# Shaping a helical minibinder against a bacterial SRPBCC family protein

Target, a bacterial SRPBCC family protein or one domain of it: MDAIPASIHCASVLCAAPADRALAFLADGLELGRWALGCWQTRDAGDGVVQGHSLFDGSEGFVRPVLDAARGRVTYHVGSAPDALAPRIHATVESAPLPDTTTPGCRISLHAARTPDMDDARWLRLVRCHEVEVLLIQSLLAR

Starting binder, 65 residues: MRRRRRKYDFEGFTPDELIDDLKKRIGELQERFGDSEDFDSEEAYEEFLDLLAEYKKELEKANKR

Modelled complex:
Amino acid sequence: MDAIPASIHCASVLCAAPADRALAFLADGLELGRWALGCWQTRDAGDGVVQGHSLFDGSEGFVRPVLDAARGRVTYHVGSAPDALAPRIHATVESAPLPDTTTPGCRISLHAARTPDMDDARWLRLVRCHEVEVLLIQSLLAR
Amino acid sequence: MRRRRRKYDFEGFTPDELIDDLKKRIGELQERFGDSEDFDSEEAYEEFLDLLAEYKKELEKANKR
Repeated sequence: MDAIPASIHCASVLCAAPADRALAFLADGLELGRWALGCWQTRDAGDGVVQGHSLFDGSEGFVRPVLDAARGRVTYHVGSAPDALAPRIHATVESAPLPDTTTPGCRISLHAARTPDMDDARWLRLVRCHEVEVLLIQSLLAR
Repeated sequence: MRRRRRKYDFEGFTPDELIDDLKKRIGELQERFGDSEDFDSEEAYEEFLDLLAEYKKELEKANKR
């Protein structure tokens, strides 16, 4: 088993999609339900919020994605109720060329900070989920 | 701690097939802890982490095409 990750974590991939398409995909809460293991199969919950369920324990989750296109960022306000969301996770998108090609691509990164209420097990789970999730995002955008 | 090994062959799996299989395996884990009051047991947690590590490795391979 690897050492417990640092209290700031970033998982990144190169994607075969232009940066603006990647940002639109990441800001779309209904698409989020196709890659977010903690908020699966999302549906509209009003006011820019989507609702899904955790694949790990079935609990309901709510997410409001907030796009900042100028910074290439989507901030995810997450919580167990639509009126109690906090900005705990964000994604960044940077234009980047694909290796050995002139085809435009982008680098997508998921960022998280460990909060004081997360024990080692919960933090490690979040980190490992993000590492899988960027690969799901990569696959979904490659279509 | 003894870890259960599942025989599984990812040879030739596409990313879509890996995603579908991951969803199926997560669903199977949830059913095994279907009384849910023990869902956070150490063994269930270890199985989730092992599953994530396995699919990360296979997705990396499949996405390189």

The site combined a helical stretch of the target, from A121 to S139, with loop residues including W40, L55, F56 and R143. The binder's first helix lay mostly along the loops, with D16 forming a salt bridge to target R143. Its second helix followed the helical stretch, from Y45 beside target A121 to N63 beside target Q138. Every structure and effect described here was computed, not measured.

Substitutions always refer to the binder. Both chains have residues of interest at 55 and 56, so the target's residues are marked as such.

## 1. I19N/L52W

I19N/L52W ranked far worse than the starting design. I19 had rested against target L136, and L52 had sat among target F56, R128, C129 and V132. The mutant could not be placed reliably on the target. Asparagine brings a polar amide to a hydrophobic contact, and tryptophan may be too large for the space around 52, so either could have been responsible. The starting design was retained.

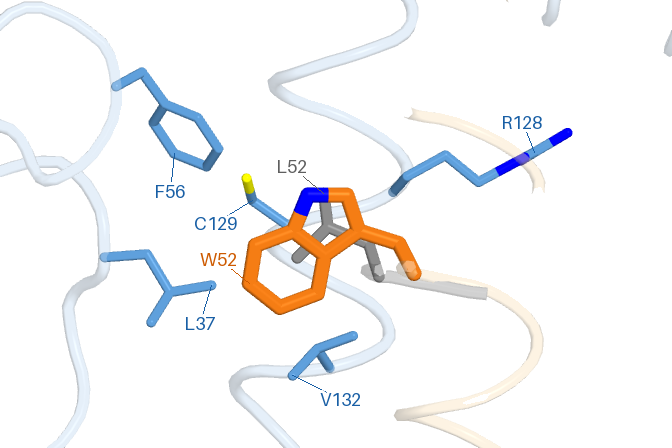
L52W near target F56, R128, C129 and V132, with the old side chain gray, the new one orange and target residues blue. Dashes in these pictures mark polar contacts in a single prediction; some don't hold up in repeat predictions, and the text doesn't count them.

## 2. I26M/Y55L

With I26M/Y55L, the modelled interaction got stronger. Methionine at 26 kept the contact that isoleucine had made with target L55. On the second helix, Y55 had lacked a consistent partner, whereas leucine met target V132. Binder L22 also reached target L55, and binder F48 reached target C129. The new leucine–valine contact is a plausible source of the gain, though the two substitutions were not separated. Both were carried forward.

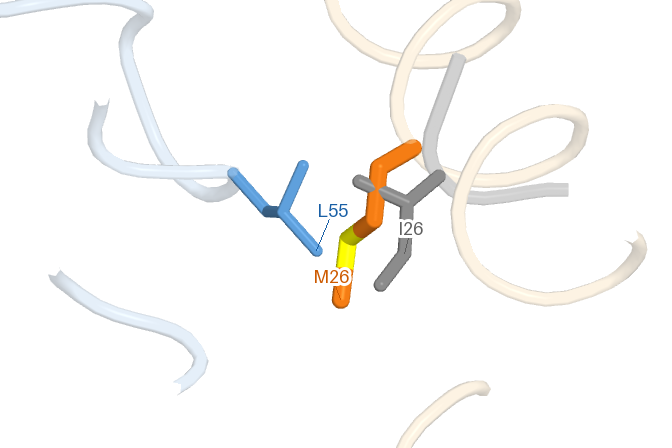
I26M beside target L55.

## 3. Y45L

Y45L outperformed the best design so far in silico. The tyrosine had touched target A121 and hydrogen-bonded to its backbone. Leucine gave up that bond but lay against both A121 and R125 of the target. Elsewhere, binder Q30 gained a hydrogen bond to the backbone of target F56 and binder A44 met that residue, while binder L22 lost target L55. A compact aliphatic side chain probably let this end of the helix settle more comfortably. Y45L was kept.

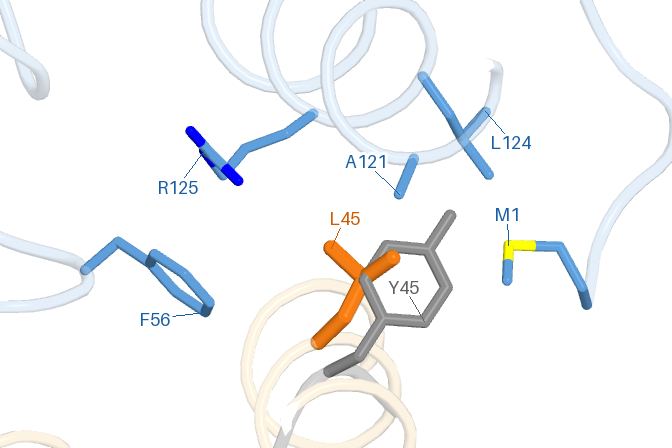
Y45L with target A121, L124 and R125.

## 4. L45F/K56E

The predicted effect of L45F/K56E was negative. Phenylalanine retained the leucine's contacts and added target L124, although binder A44 lost target F56. At binder position 56, glutamate still touched target L135, but the lysine's salt bridge to target E131 became a close approach of two negative charges. That repulsion is the likelier cause, with a cost from the ring at 45 also possible. Neither substitution was adopted.

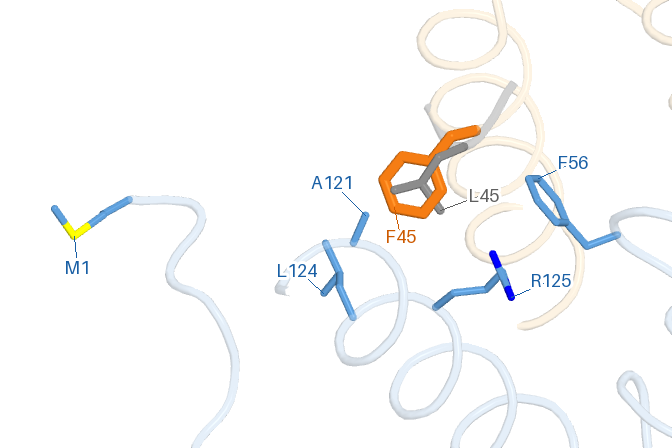
L45F with target A121, L124 and R125.

## 5. A44R/E46K

A44R/E46K left the ranking essentially unchanged. Arginine touched target F56 as alanine had, and position 46 stayed free of the target with either charge. Binder M26 lost target F56, and binder Q30 lost its links to target F56 and D57. The added positive charge found no salt-bridge partner, and the lost contacts had no evident net cost. The pair was dropped.

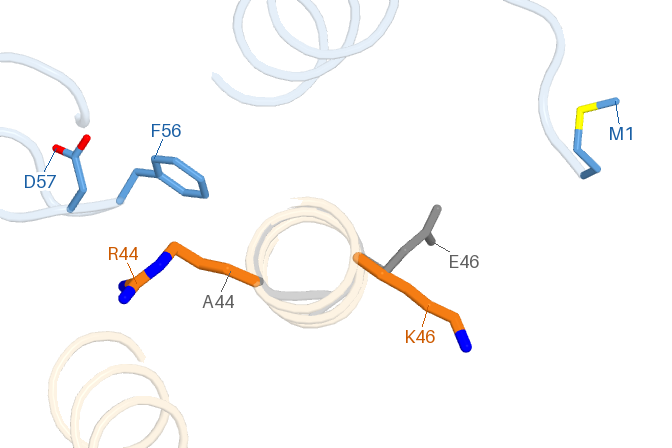
A44R/E46K with target F56 and D57.

## 6. L52Y/L55E

L52Y/L55E underperformed by a wide margin in silico. Binder L52 had been nestled against target R128, C129 and V132, with binder L55 also covering V132, and the mutant had no dependable binding geometry. Tyrosine may have crowded the patch, as suspected for tryptophan, while glutamate would put a charge against a hydrophobic valine. Their separate costs could not be resolved, and both leucines stayed.

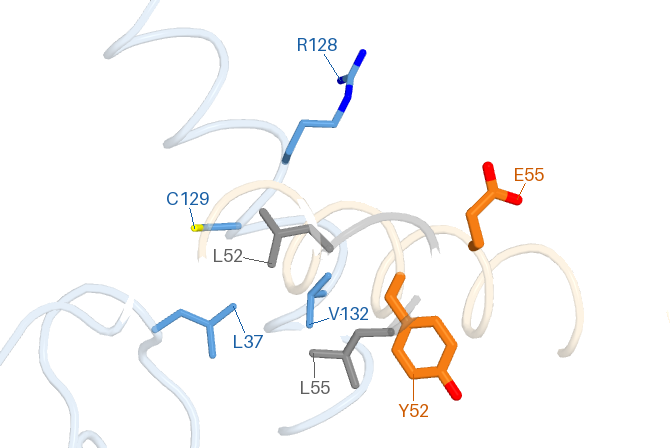
L52Y/L55E overlaid on the earlier design's pose, with target R128, C129 and V132.

## 7. M26I/F48E

M26I/F48E performed about as well in silico as the best design so far. Isoleucine preserved the contact that methionine by then made with target F56. F48 had touched target F56, R125 and C129; glutamate let go of C129, kept the other two and formed a salt bridge with R125. Binder L52 gained target F56, while binder Q30, A44 and L45 lost target D57, F56 and R125, respectively. Gains and losses may have cancelled, and the mutant was set aside.

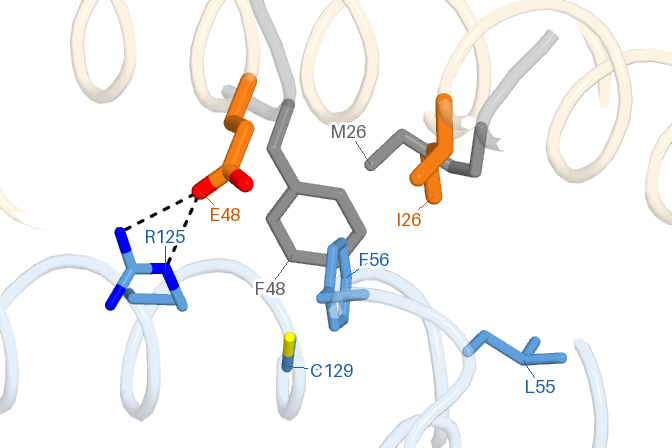
M26I/F48E with target L55, F56, R125 and C129.

## 8. K23G/L49H

K23G/L49H was predicted to destabilize the complex severely. K23 had leaned on target L55, and L49 on target L124 and R128, but no trustworthy arrangement emerged for the mutant. Glycine removes the side chain and tends to weaken a helix, and histidine is a polar, rigid substitute for leucine. Either could explain the loss, and neither was kept.

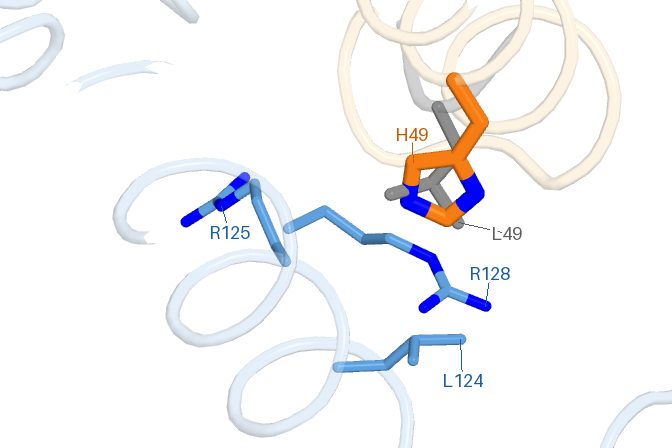
L49H near target L124, R125 and R128.

## 9. L55Y/N63S

The modelled interaction got weaker with L55Y/N63S. Restoring tyrosine at binder position 55 removed the steady contact with target V132. N63 had hydrogen-bonded to target Q138 and the backbone of target L135, and had touched target S139, whereas serine only grazed Q138. Serine was probably too short to do the amide's job. Since both positions lost contacts, the penalty could belong to either, and the pair was discarded.

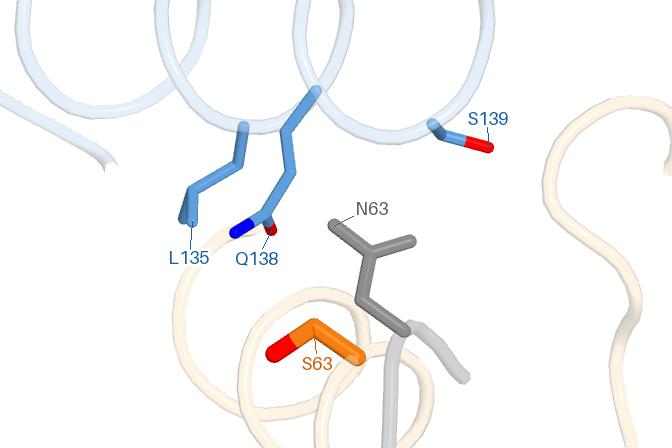
N63S with target L135, Q138 and S139.

## 10. D16E

D16E had no appreciable predicted effect. Glutamate formed the same salt bridge with target R143 as aspartate had. The long, flexible arginine could presumably accommodate an extra methylene in its partner. Aspartate was retained.

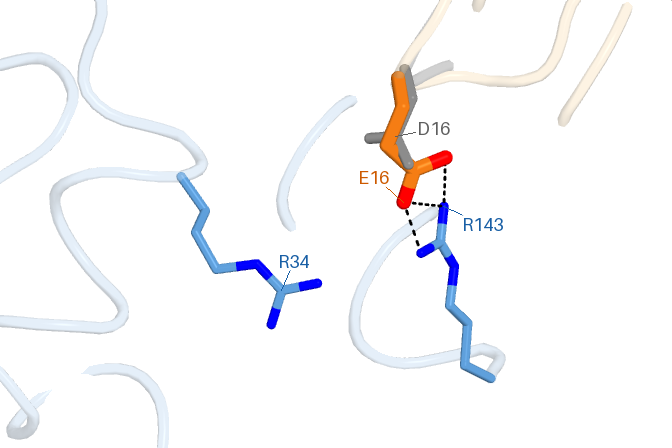
D16E with target R34 and R143.

## 11. K23R

K23R ranked level with the best design so far. Arginine lay against target L55 just as lysine had, and binder Q30 lost its contact with target D57. Both long side chains offer an aliphatic stem to the leucine, which may be all this contact needs. Lysine stayed.

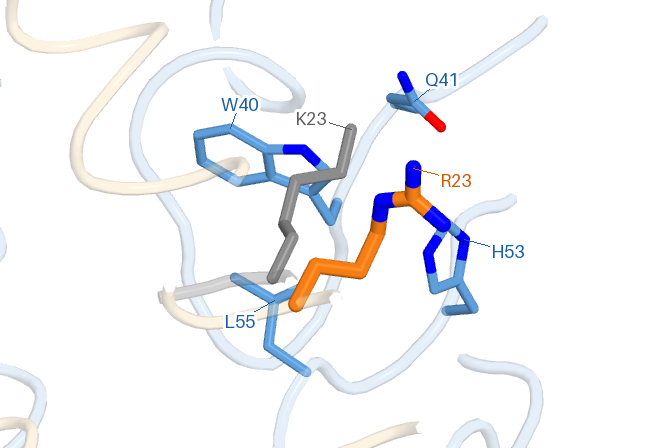
K23R with target W40, Q41 and L55.

## 12. K56Y/N63H

K56Y/N63H had a large negative predicted effect. Tyrosine still touched target E131 and L135 but could not replace the lysine's salt bridge. Histidine kept a hydrogen bond to target Q138 while losing the one to the backbone of target L135, along with the contact to target S139. The binder also shifted, so that I19 lost target W40, and M26 and Q30 lost their hold on target F56. Changing these polar anchors on the second helix thus appeared to unsettle the first. Neither substitution was carried forward.

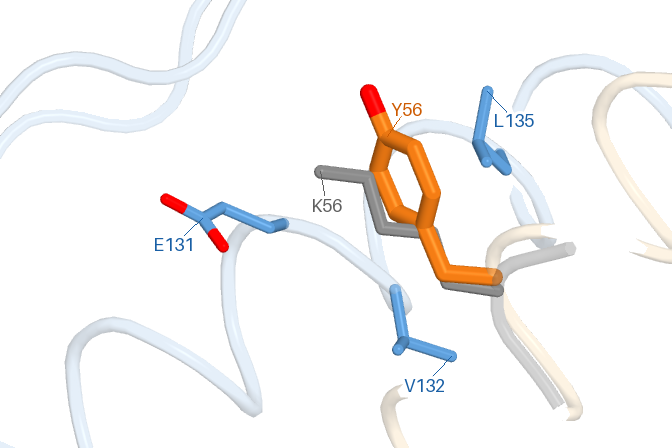
K56Y with target E131, V132 and L135.

## 13. E46Q

The ranking hardly moved with E46Q. Neither glutamate nor glutamine engaged the target consistently. Together with the lysine tried earlier, this suggested that charge at 46 mattered little to the interface. Glutamate was left in place.

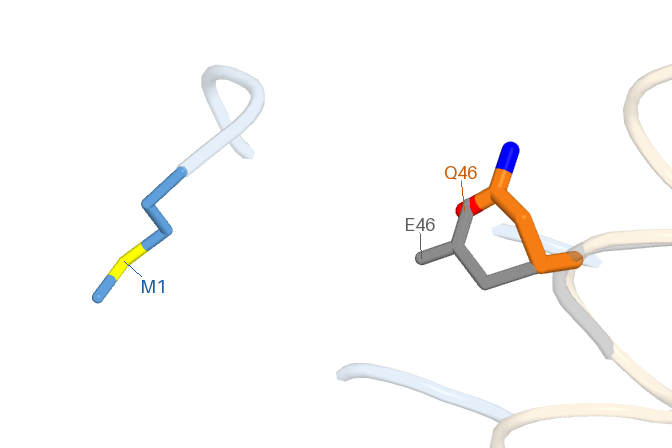
E46Q with target M1.

## 14. L49F/L59F

L49F/L59F ranked much worse than the best design so far. L49 had fitted against target L124 and R128, and L59 against target L135 and L136. The mutant's position on the target was too uncertain to assign contacts. Both substitutions preserved hydrophobicity, so size or shape was the likely problem at one or both sites. The leucines were retained.

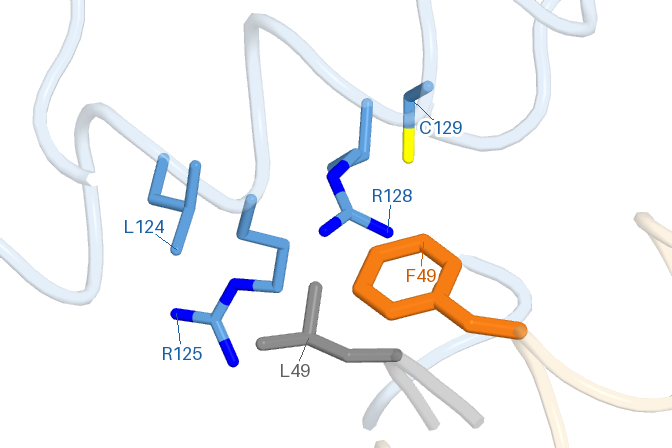
L49F near target L124, R125 and R128.

## 15. L22F/F48E

L22F/F48E was predicted to stabilize the complex. L22 had only brushed target L55, whereas phenylalanine reached both L55 and F56 of the target. Glutamate at 48 again traded target C129 for a salt bridge to target R125, and binder L52 again gained target F56. Binder Q30 lost its hydrogen bond to the backbone of target F56, binder A44 lost that residue too, and binder L45 lost target R125.

F48E had been neutral alongside M26I, which points to the new ring at 22, perhaps making up for the one removed at 48. However, L22F was never tried alone, and M26I could have masked a benefit of the glutamate. Both substitutions were carried forward.

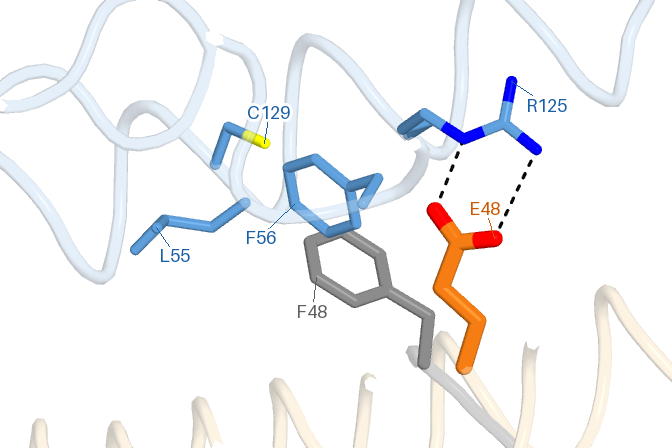
F48E with target F56, R125 and C129.

## 16. D16E/E60R

D16E/E60R made little difference to the modelled interaction. This time glutamate at 16 did not hold the salt bridge to target R143. Arginine at 60 touched target L135 as glutamate had, presumably through its aliphatic stem. Binder N63 exchanged a side-chain contact with target Q138 for one with target S139, while binder P15 lost target S139 and binder F22 lost target L55. The contacts did not explain why these losses cost so little. The pair was not adopted.

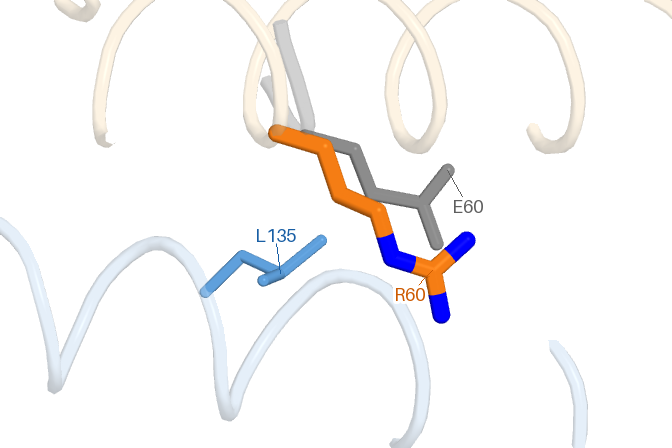
E60R beside target L135.

## The final design and what the target wants

The overall best was mutant 15, carrying L22F/I26M/Y45L/F48E/Y55L relative to the start. It ranked far better than the starting design, and its interface was predicted with confidence.

Final binder: MRRRRRKYDFEGFTPDELIDDFKKRMGELQERFGDSEDFDSEEALEEELDLLAELKKELEKANKR

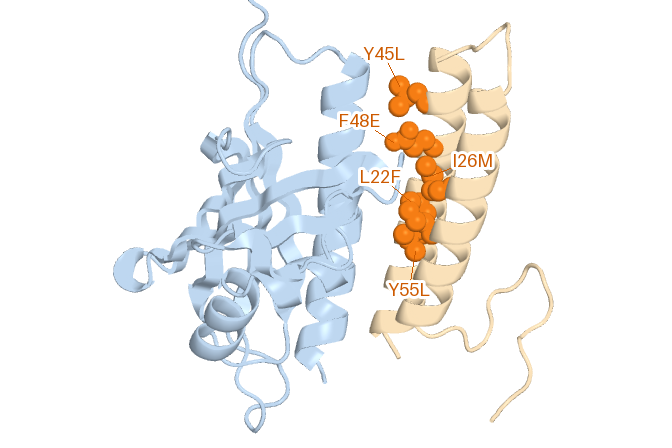
The final complex, with the target pale blue, the binder pale orange and side chains that differ from the start as orange spheres.

The predictions favor a row of leucines along the binder's second helix, at 45, 49, 52, 55 and 59, covering the target from A121 to L136. Only the benefit of leucine at 45 was isolated. Every mutant that put a ring or a polar side chain into this row ranked worse, although each carried two substitutions. On the first helix, they favor hydrophobic cover for the target's loops: I19 against target W40 and L136, F22 against target L55 and F56, and methionine, or perhaps isoleucine, at 26 against target F56.

Around that core, the favored polar residues are lysine at binder 56 opposite target E131, and asparagine at binder 63 for target Q138 and the L135 backbone. Glutamate at binder 48 pairs with target R125, though its own benefit is unproven. Binder 16 accepts either acid, 23 takes lysine or arginine, and 44, 46 and 60 appear tolerant. The changes to avoid, on these predictions, are extra bulk or polarity in the leucine row, a negative charge facing target E131, a shorter or bulkier residue at 63, and possibly asparagine at 19 or glycine at 23.